The target was coenzyme PQQ synthesis protein D (PqqD) from Pseudonocardiaceae, possibly a single domain of it: MSTEQATRIAVGPIRAVNENEYVATVDGGEHRVLLPHWLLAKLVAREYCQDELDGPRAVEAAVRALVEVHPGRPLPDVIEVDRLVRAEHDYLDHLASRLCRH

The starting binder was a nanobody, numbered sequentially here rather than by an antibody scheme: QVQLQESGGGLVQAGGSLRLSCAASGSILSGYVMGWYRQAPGKEREFVATISSSGSTDYADSVKGRFTISRDNAKNTVYLQMNSLKPEDTAVYYCAVFRILLERGGRPRVYWGQGTQVTVSS

Predicted complex (target, then binder):
């Protein structure tokens, strides 16, 4: 159920405001995604995940991981990825699995 | 091309301190994140600390309060001050330098040092 919902959402376009903040369109609605560059630095160590250094790709993964761990909940207007990693004990693993599966 | 050389590793008793250095040779790396990672035998490499070009830092929870990262942009060098060392800190420590791409489809590049051994005895 939750993985299927995460796959079905339409994510994009995504634009960078800077290396720490993006605006993502999800199912036609705009969301701010706060994805600090040092969070991507934490992911670099996990299983040689070079693709995670692509900010927009990492934003898409972060949105899909949030849908996976919070199925059926509306996405917040501001998605604070650092807070999710700290507050949701499975979120980082879901995010990493979407970035590091190669 | 960027070449990274770590130094400062060694054997130390638990509770002791070490200071690691990583000098980047070649050009000045403006805009790059510099960081430290470690890998213990039989384990995957893990994040330790990062510092941005503007000096913003972050740390793995396991080292917060004990380790301090800093950089000297004039010398193109990053440091890791490691205090209150524990046997669990035993690992090869790697310096890394990279940029976050802001547009999709680029080719990300991580430059890694060769590593320096840190061994903390009980």
């Amino acid at each position: 159920m939750s993985t299927e919902q995460a796959t079905r959402i339409a994510v994009g376009p995504i634009r960078a405001v800077n290396e720490n903040e993006y605006v993502a369109t999800v199912d036609g609605g705009e969301h701010r995604v706060l994805l600090p560059h040092w969070l991507l630095a934490k992911l670099v160590a996990r299983e040689y995940c070079q693709d995670e250094l692509d900010g927009p790709r990492a934003v898409e993964a972060a949105v899909r991981a949030l849908v996976e761990v919070h199925p059926g909940r509306p996405l917040p207007d501001v998605i604070e990825v650092d807070r999710l990693v700290r507050a949701e004990h499975d979120y980082l693993d879901h995010l990493a699995s979407r970035l590091c599966r190669h | 091309q960027v070449q990274l050389q770590e130094s400062g590793g060694g054997l130390v008793q638990a509770g002791g301190s070490l200071r690691l250095s990583c000098a980047a040779s070649g050009s000045i790396l403006s805009g790059y994140v510099m960081g430290w990672y470690r890998q213990a035998p039989g384990k995957e490499r893990e994040f330790v600390a990062t510092i941005s070009s503007s000096g913003s830092t972050d740390y793995a929870d396991s080292v917060k309060g004990r380790f301090t990262i800093s950089r000297d942009n004039a010398k193109n060098t990053v440091y890791l001050q490691m205090n209150s060392l524990k046997p669990e800190d035993t690992a090869v420590y790697y310096c890394a330098v990279f940029r976050i791409l802001l547009e999709r489809g680029g080719r990300p590049r991580v430059y890694w040092g060769q590593g320096t051994q840190v061994t903390v005895s009980s």

The site comprised the target's helical stretch from His37 to Ala45, a patch around Glu19, and the segment from Gln50 to Glu60. The nanobody's framework and CDR2 lay against the helix, while CDR3 reached all three regions. All structures and binding changes below are computational predictions, not experimental observations.

The first variant combined S52M, D58T and I100T. In the binder, Ser52 had rested on the target's His37, Asp58 on Trp38, and Ile100 on His37 and Leu40. The edits were predicted to diminish binding. No reliable pose emerged, though the smaller, polar threonine may have covered Leu40 poorly.

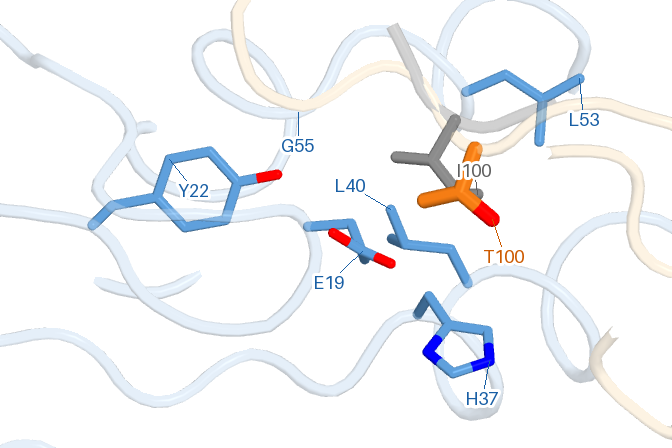
I100T, overlaid on the earlier pose, near target His37 and Leu40, with the old side chain gray, the new one orange and target residues blue. These views use one predicted model apiece and draw its polar contacts as dashes; a bond that most other predictions lack is treated as absent in the text.

T50W, S52Y and I100F put aromatic rings where the binder had touched the target's Ala41, His37 and Leu40. Predicted binding diminished sharply. The placement was uncertain, but so much added bulk could have crowded the helix.

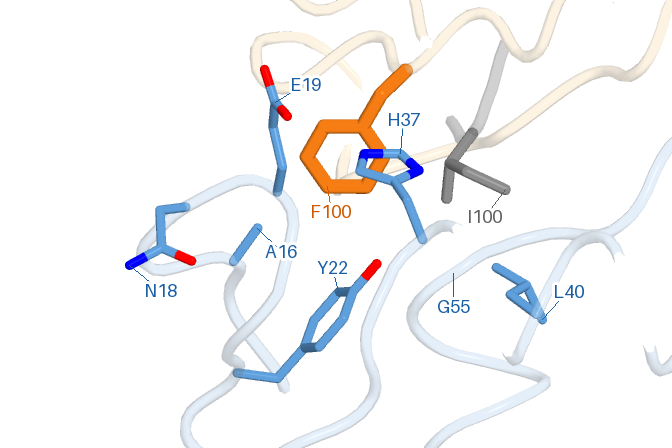
I100F near target His37 and Leu40.

Next came I100H, L101K and R104Y. Besides Ile100's packing, these affected Leu101, whose backbone hydrogen-bonded to the target's Leu53 and Gly55, and Arg104, which lay on Pro56 and paired with Glu60. The model predicted greatly diminished binding. Without a dependable pose, the cause remained open.

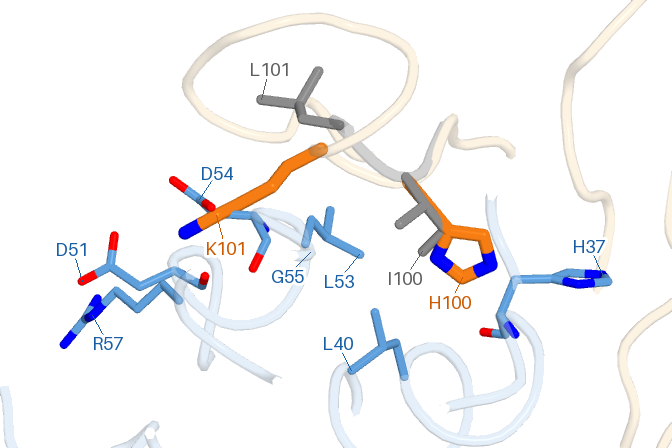
I100H and L101K, overlaid on the earlier pose, near target Leu40, Leu53 and Gly55.

D58E lengthened the acid beside the target's Trp38, and L102K replaced a leucine nestled among the target's Ala16, Asn18, Glu19 and Tyr22. The pair was predicted to diminish binding severely. The complex was poorly defined; partly burying a charge in the leucine's place may have been costly.

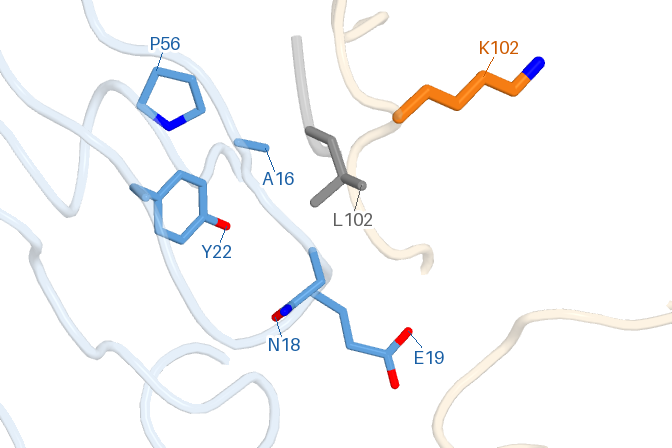
L102K near target Ala16, Asn18, Glu19 and Tyr22.

S52N, Y59R and F98Q changed the serine on the target's His37, a tyrosine without lasting contact, and the phenylalanine on the target's Ala41 and Leu53. Binding was expected to diminish steeply. No clear pose formed, and glutamine was plausibly a poor substitute on that nonpolar surface.

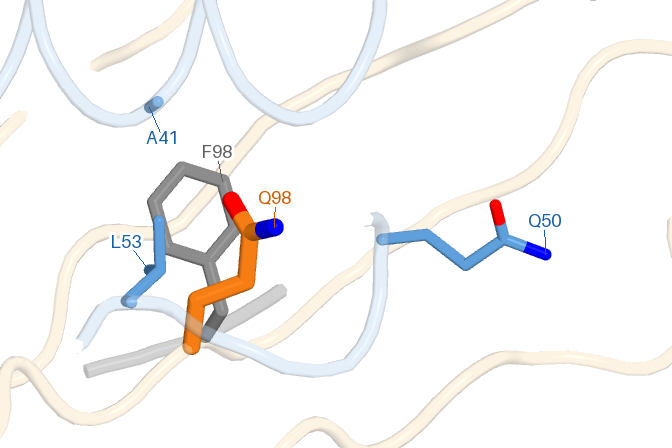
F98Q near target Ala41 and Leu53.

I100L reshaped the side chain on the target's His37 and Leu40, while R104G removed the one reaching Pro56 and Glu60. This variant was predicted to diminish binding. Its pose was unreliable, so altered packing and a looser loop were only possible explanations.

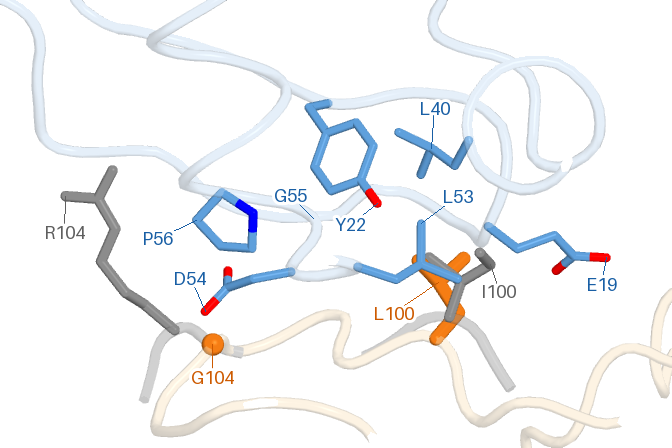
I100L and R104G near target Leu40 and Pro56.

Y59V, R99H and R104Y followed. Tyr59 had no stable partner, Arg99 grazed the target's Leu53, and Arg104 held the salt bridge to Glu60. The prediction was for much diminished binding, with no trustworthy pose to explain it.

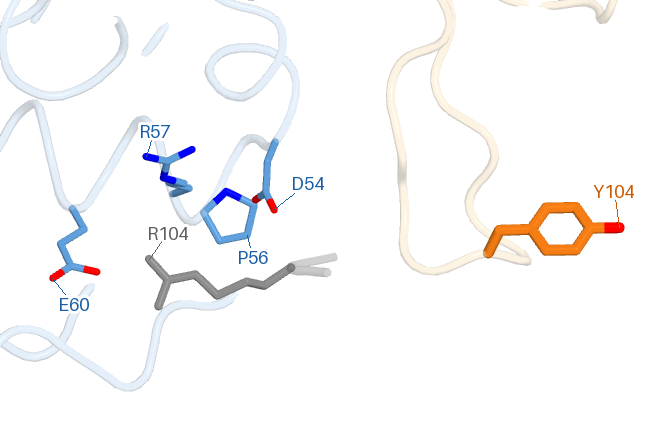
R104Y, overlaid on the earlier pose, near target Pro56, Arg57 and Glu60.

D58G, L101R and V110P altered the aspartate on the target's Trp38, the leucine bonded through its backbone to Leu53 and Gly55, and a valine brushing Leu53. Together they were predicted to boost binding, and this became the best design so far. Arg101 packed on the target's Asp54 and kept the Gly55 bond, while Gly58 only skimmed Trp38 and Pro110 skimmed Val44. The binder's Pro108 lost its packing on Leu53, but Ser52 and Ser54 gained hydrogen bonds to the target's Glu19, and the Ser56 backbone gained one to His37. CDR2 may have settled more favorably, though no single edit could be credited.

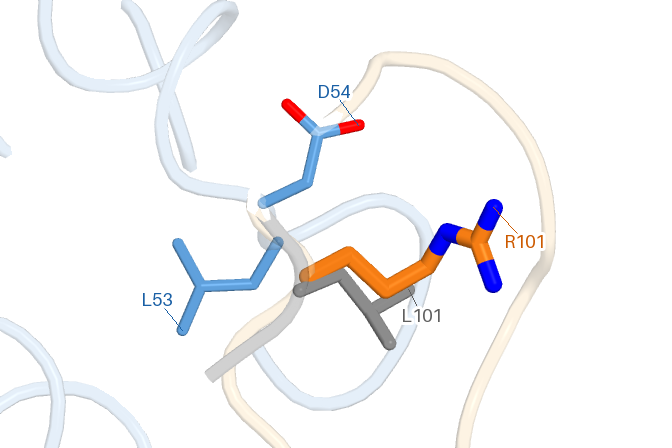
L101R near target Leu53 and Asp54.

On that design, S56R and F98V replaced the serine bonded to the target's His37 and the phenylalanine now lying on Ala41 and Val44. They were predicted to diminish binding heavily. The pose became uncertain; valine was probably too short to fill the ring's space.

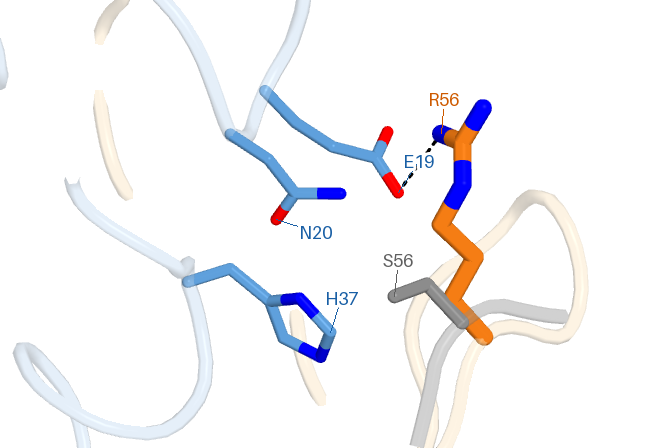
S56R near target Glu19 and His37.

E103T and R107G removed two charges that lightly touched the target, Glu103 at Asp54 and Pro56, and Arg107 at Glu52. The model predicted a boost in binding, making this the best design so far. Both new residues remained peripheral, but the binder's Gly105 gained a backbone hydrogen bond to the target's Asp54, and Pro110 packed on Gln50. Added flexibility, or one less acid near Asp54, may have helped the loop settle.

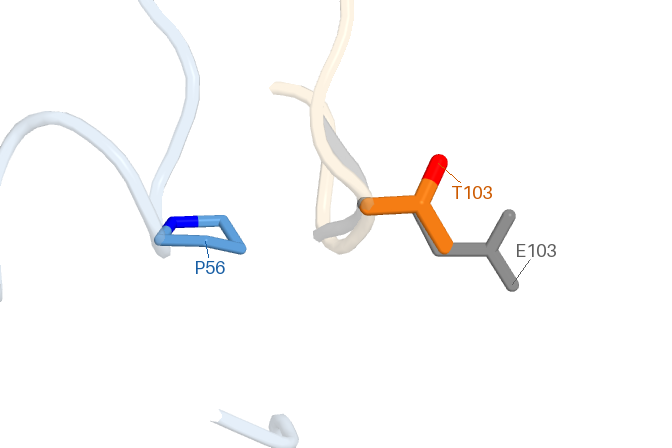
E103T near target Pro56.

T103E and P110V restored two starting residues, replacing the threonine at the edge of the target's Asp54 and Pro56 and the proline on Val44 and Gln50. Predicted binding diminished. Val110 kept Val44 but lost Gln50, and although the binder's Pro108 regained the target's Leu53, Arg101 lost a backbone bond to that residue. Proline's rigidity may have helped position the loop.

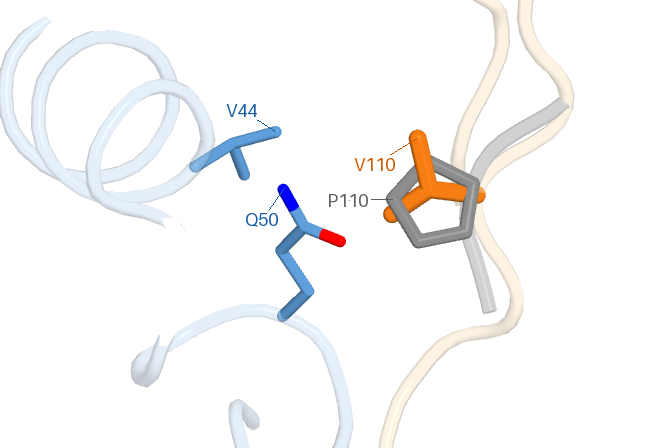
P110V near target Val44 and Gln50.

S56H, R99D and T103R changed the serine bonded to the target's His37 and two residues only glancing off Leu53, Asp54 and Pro56. A large drop in binding was predicted. No firm pose resulted, but Asp99 could have been repelled by the target's acidic loop.

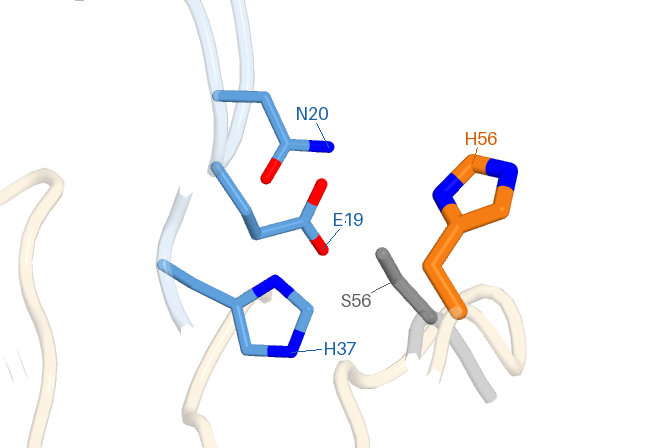
S56H near target Glu19 and His37.

V33Y, T57P and P108G came next. Val33 had packed on the target's His37, Thr57 had brushed His37 and Trp38, and Pro108 had brushed Gln50. The combination was predicted to boost binding and was carried forward as the best design so far. Tyr33 packed on His37, and the binder's Ser56 added a hydrogen bond to it, while Thr50, Ser52 and Ile100 stopped packing there. Pro57 and Gly108 made only faint contact. The broad tyrosine ring may have taken over covering the histidine, though its effect was not isolated.

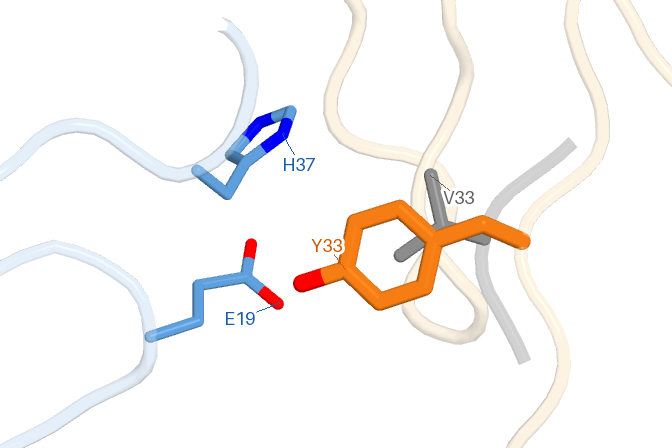
V33Y near target Glu19 and His37.

F98L, R101W and G108L replaced the ring on the target's Ala41 and Val44, the arginine bonded by its backbone to Gly55, and the glycine near Asp51. Binding was predicted to diminish greatly. Trp101 kept the backbone bond and Tyr33 gained a bond to the target's Glu19, but Leu98 had no lasting contact. The binder's Tyr37 lost Val44, Ser54 lost Glu19 and Leu102 lost Asn18, suggesting that the disturbance had spread.

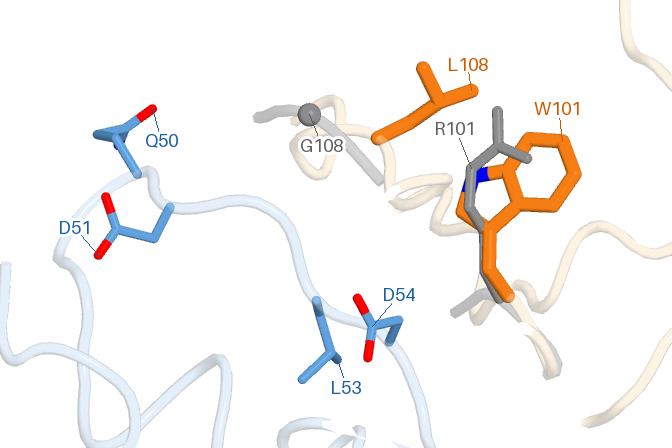
R101W and G108L near target Asp51, Leu53 and Asp54.

Y59V, F98W and T103A altered the same ring, along with residues grazing the target's Trp38, Asp54 and Pro56. These edits were expected to diminish binding strongly. Trp98 still covered Ala41 and Val44, and the binder's Gly107 gained a backbone bond to the target's Leu53. Val59 lost touch and Ser54 lost its Glu19 bond, but the contacts did not explain so large a drop.

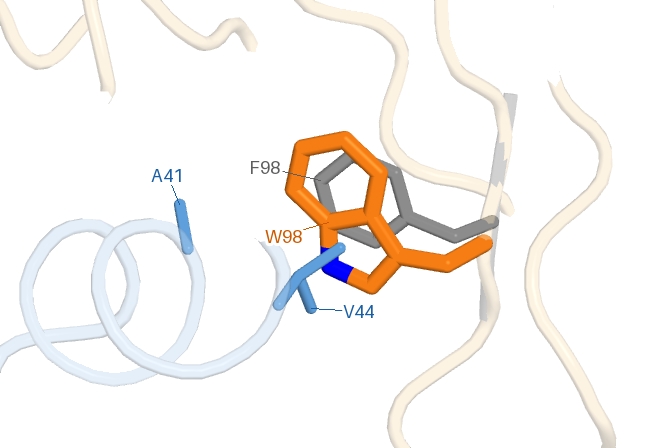
F98W near target Ala41 and Val44.

P57F, R101Y and R104Y replaced the proline skimming the target's His37, the arginine bonded to Gly55, and the arginine paired with Glu60 but close to the like-charged Arg57. The model predicted diminished binding. Tyr101 made backbone bonds to Leu53 and Gly55, and Tyr104 kept Pro56 without the salt bridge. The binder's Ser52 and Ser54 lost their bonds to the target's Glu19, and Ser56 lost its backbone bond to His37. New Glu19 bonds from Tyr33 and Ser56 apparently did not compensate.

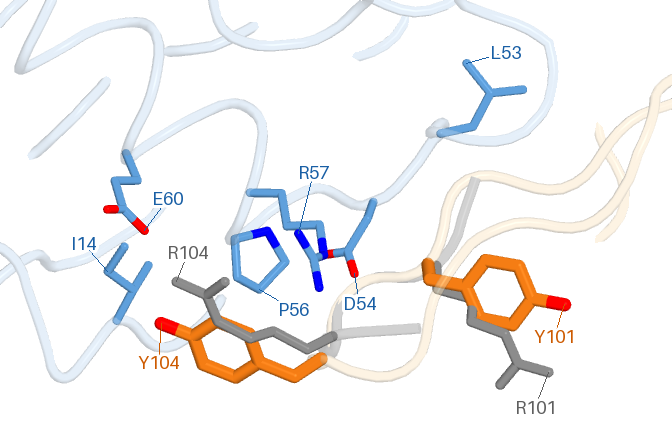
R101Y and R104Y near target Asp54, Pro56, Arg57 and Glu60.

S54P, F98L and G108P changed the serine bonded to the target's Glu19, the ring on Ala41 and Val44, and the glycine beside Asp51. Predicted binding was severely diminished. Pro54 could not donate a hydrogen bond, Pro108 made no lasting contact, and Leu98 scarcely reached Val44. The binder's Tyr37 and Pro110 also lost Val44, so the nonpolar cluster probably loosened.

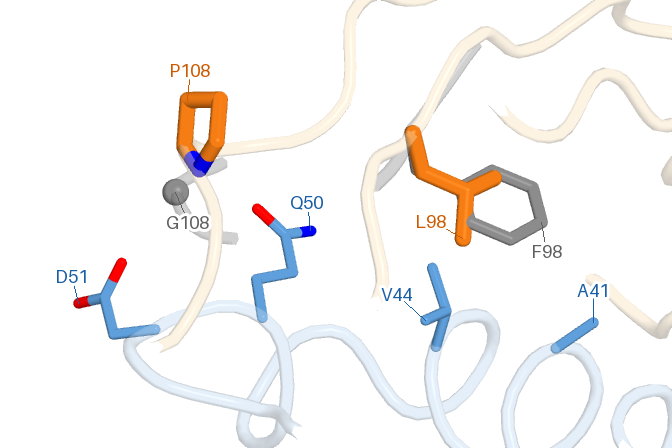
F98L and G108P near target Ala41, Val44 and Asp51.

I28T, T103E and R104Y involved an isoleucine without a stable contact, the threonine near the target's Asp54, and the arginine on Pro56 and Glu60. Binding was predicted to stay about the same, and the edits were not kept. Thr28 and Glu103 gained no contacts, while Tyr104 packed on the target's Pro56 and Arg57. That packing, with relief of charge repulsion, may have offset the lost salt bridge. Neither R104Y nor T103E therefore seemed sufficient to explain the earlier losses.

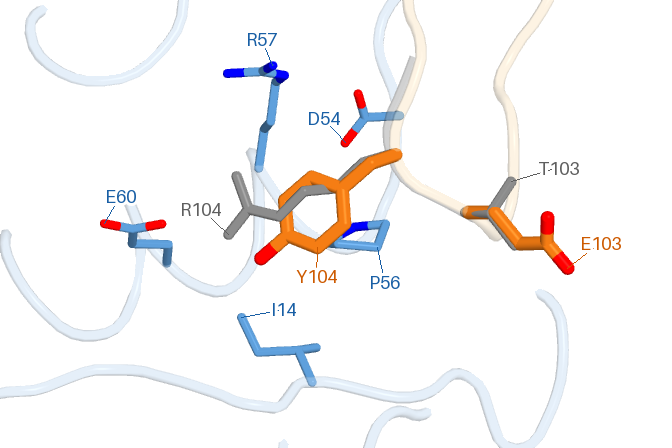
R104Y and T103E near target Asp54, Pro56, Arg57 and Glu60.

S54N and G105N replaced the serine bonded to the target's Glu19 and the glycine whose backbone bonded to Asp54. They were predicted to diminish binding drastically. Asn54 kept its bond, but Asn105 lost contact. The binder's Leu102 left the target's Asn18 and Arg104 left Pro56, despite a new salt bridge from Arg101 to Glu52. The CDR3 turn may have needed glycine's backbone freedom.

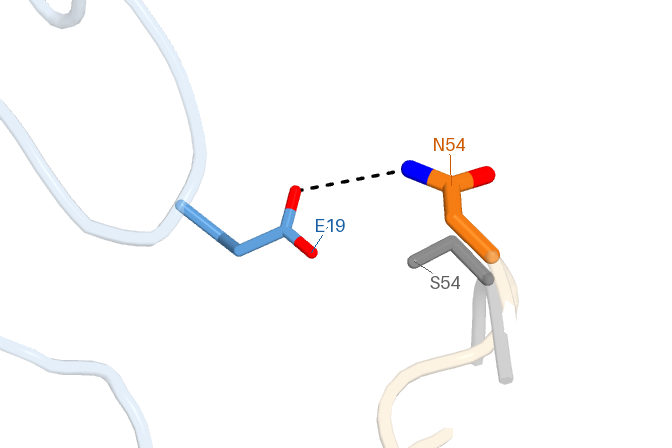
S54N near target Glu19.

The best design overall carried V33Y, T57P, D58G, L101R, E103T, R107G, P108G and V110P. It had a confidently modelled interface and was predicted to bind far better than the start: QVQLQESGGGLVQAGGSLRLSCAASGSILSGYYMGWYRQAPGKEREFVATISSSGSPGYADSVKGRFTISRDNAKNTVYLQMNSLKPEDTAVYYCAVFRIRLTRGGGGRPYWGQGTQVTVSS

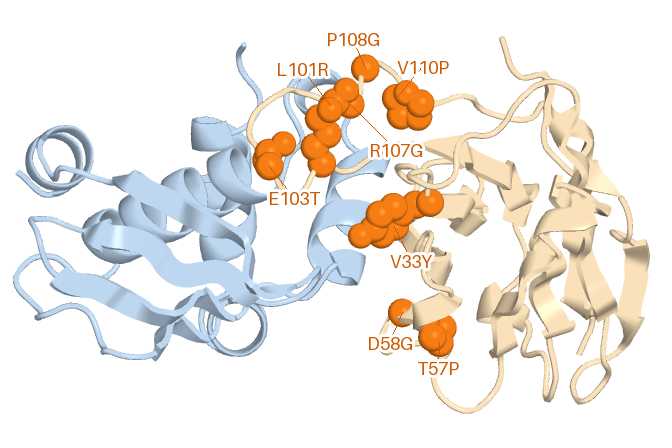
The final complex, with the target pale blue, the binder pale orange and side chains differing from the start as orange spheres.

Against this target, the predictions favored nonpolar and aromatic cover for the helix from Trp38 to Ala45, supplied by the binder's Tyr37, Phe47, Thr50, Phe98, Ile100, Pro110 and Trp112. They favored binder Tyr33 against the target's His37, and small hydrogen-bonding serines at binder positions 52, 54 and 56 for the target's Glu19 and His37. In CDR3, they favored Leu102 on the target's Ala16 to Glu19 patch, backbone bonds from Arg101 and Gly105 to the target's Gly55 and Asp54, and flexible glycines at 107 and 108. Position 104 appeared to accept arginine or tyrosine over the target's Pro56.

The changes to avoid were replacing Phe98, Ile100, Leu102 or Gly105, and enlarging the CDR2 serines. Each accompanied predicted losses, although always alongside other edits, so the evidence was stronger for combinations than for any single residue.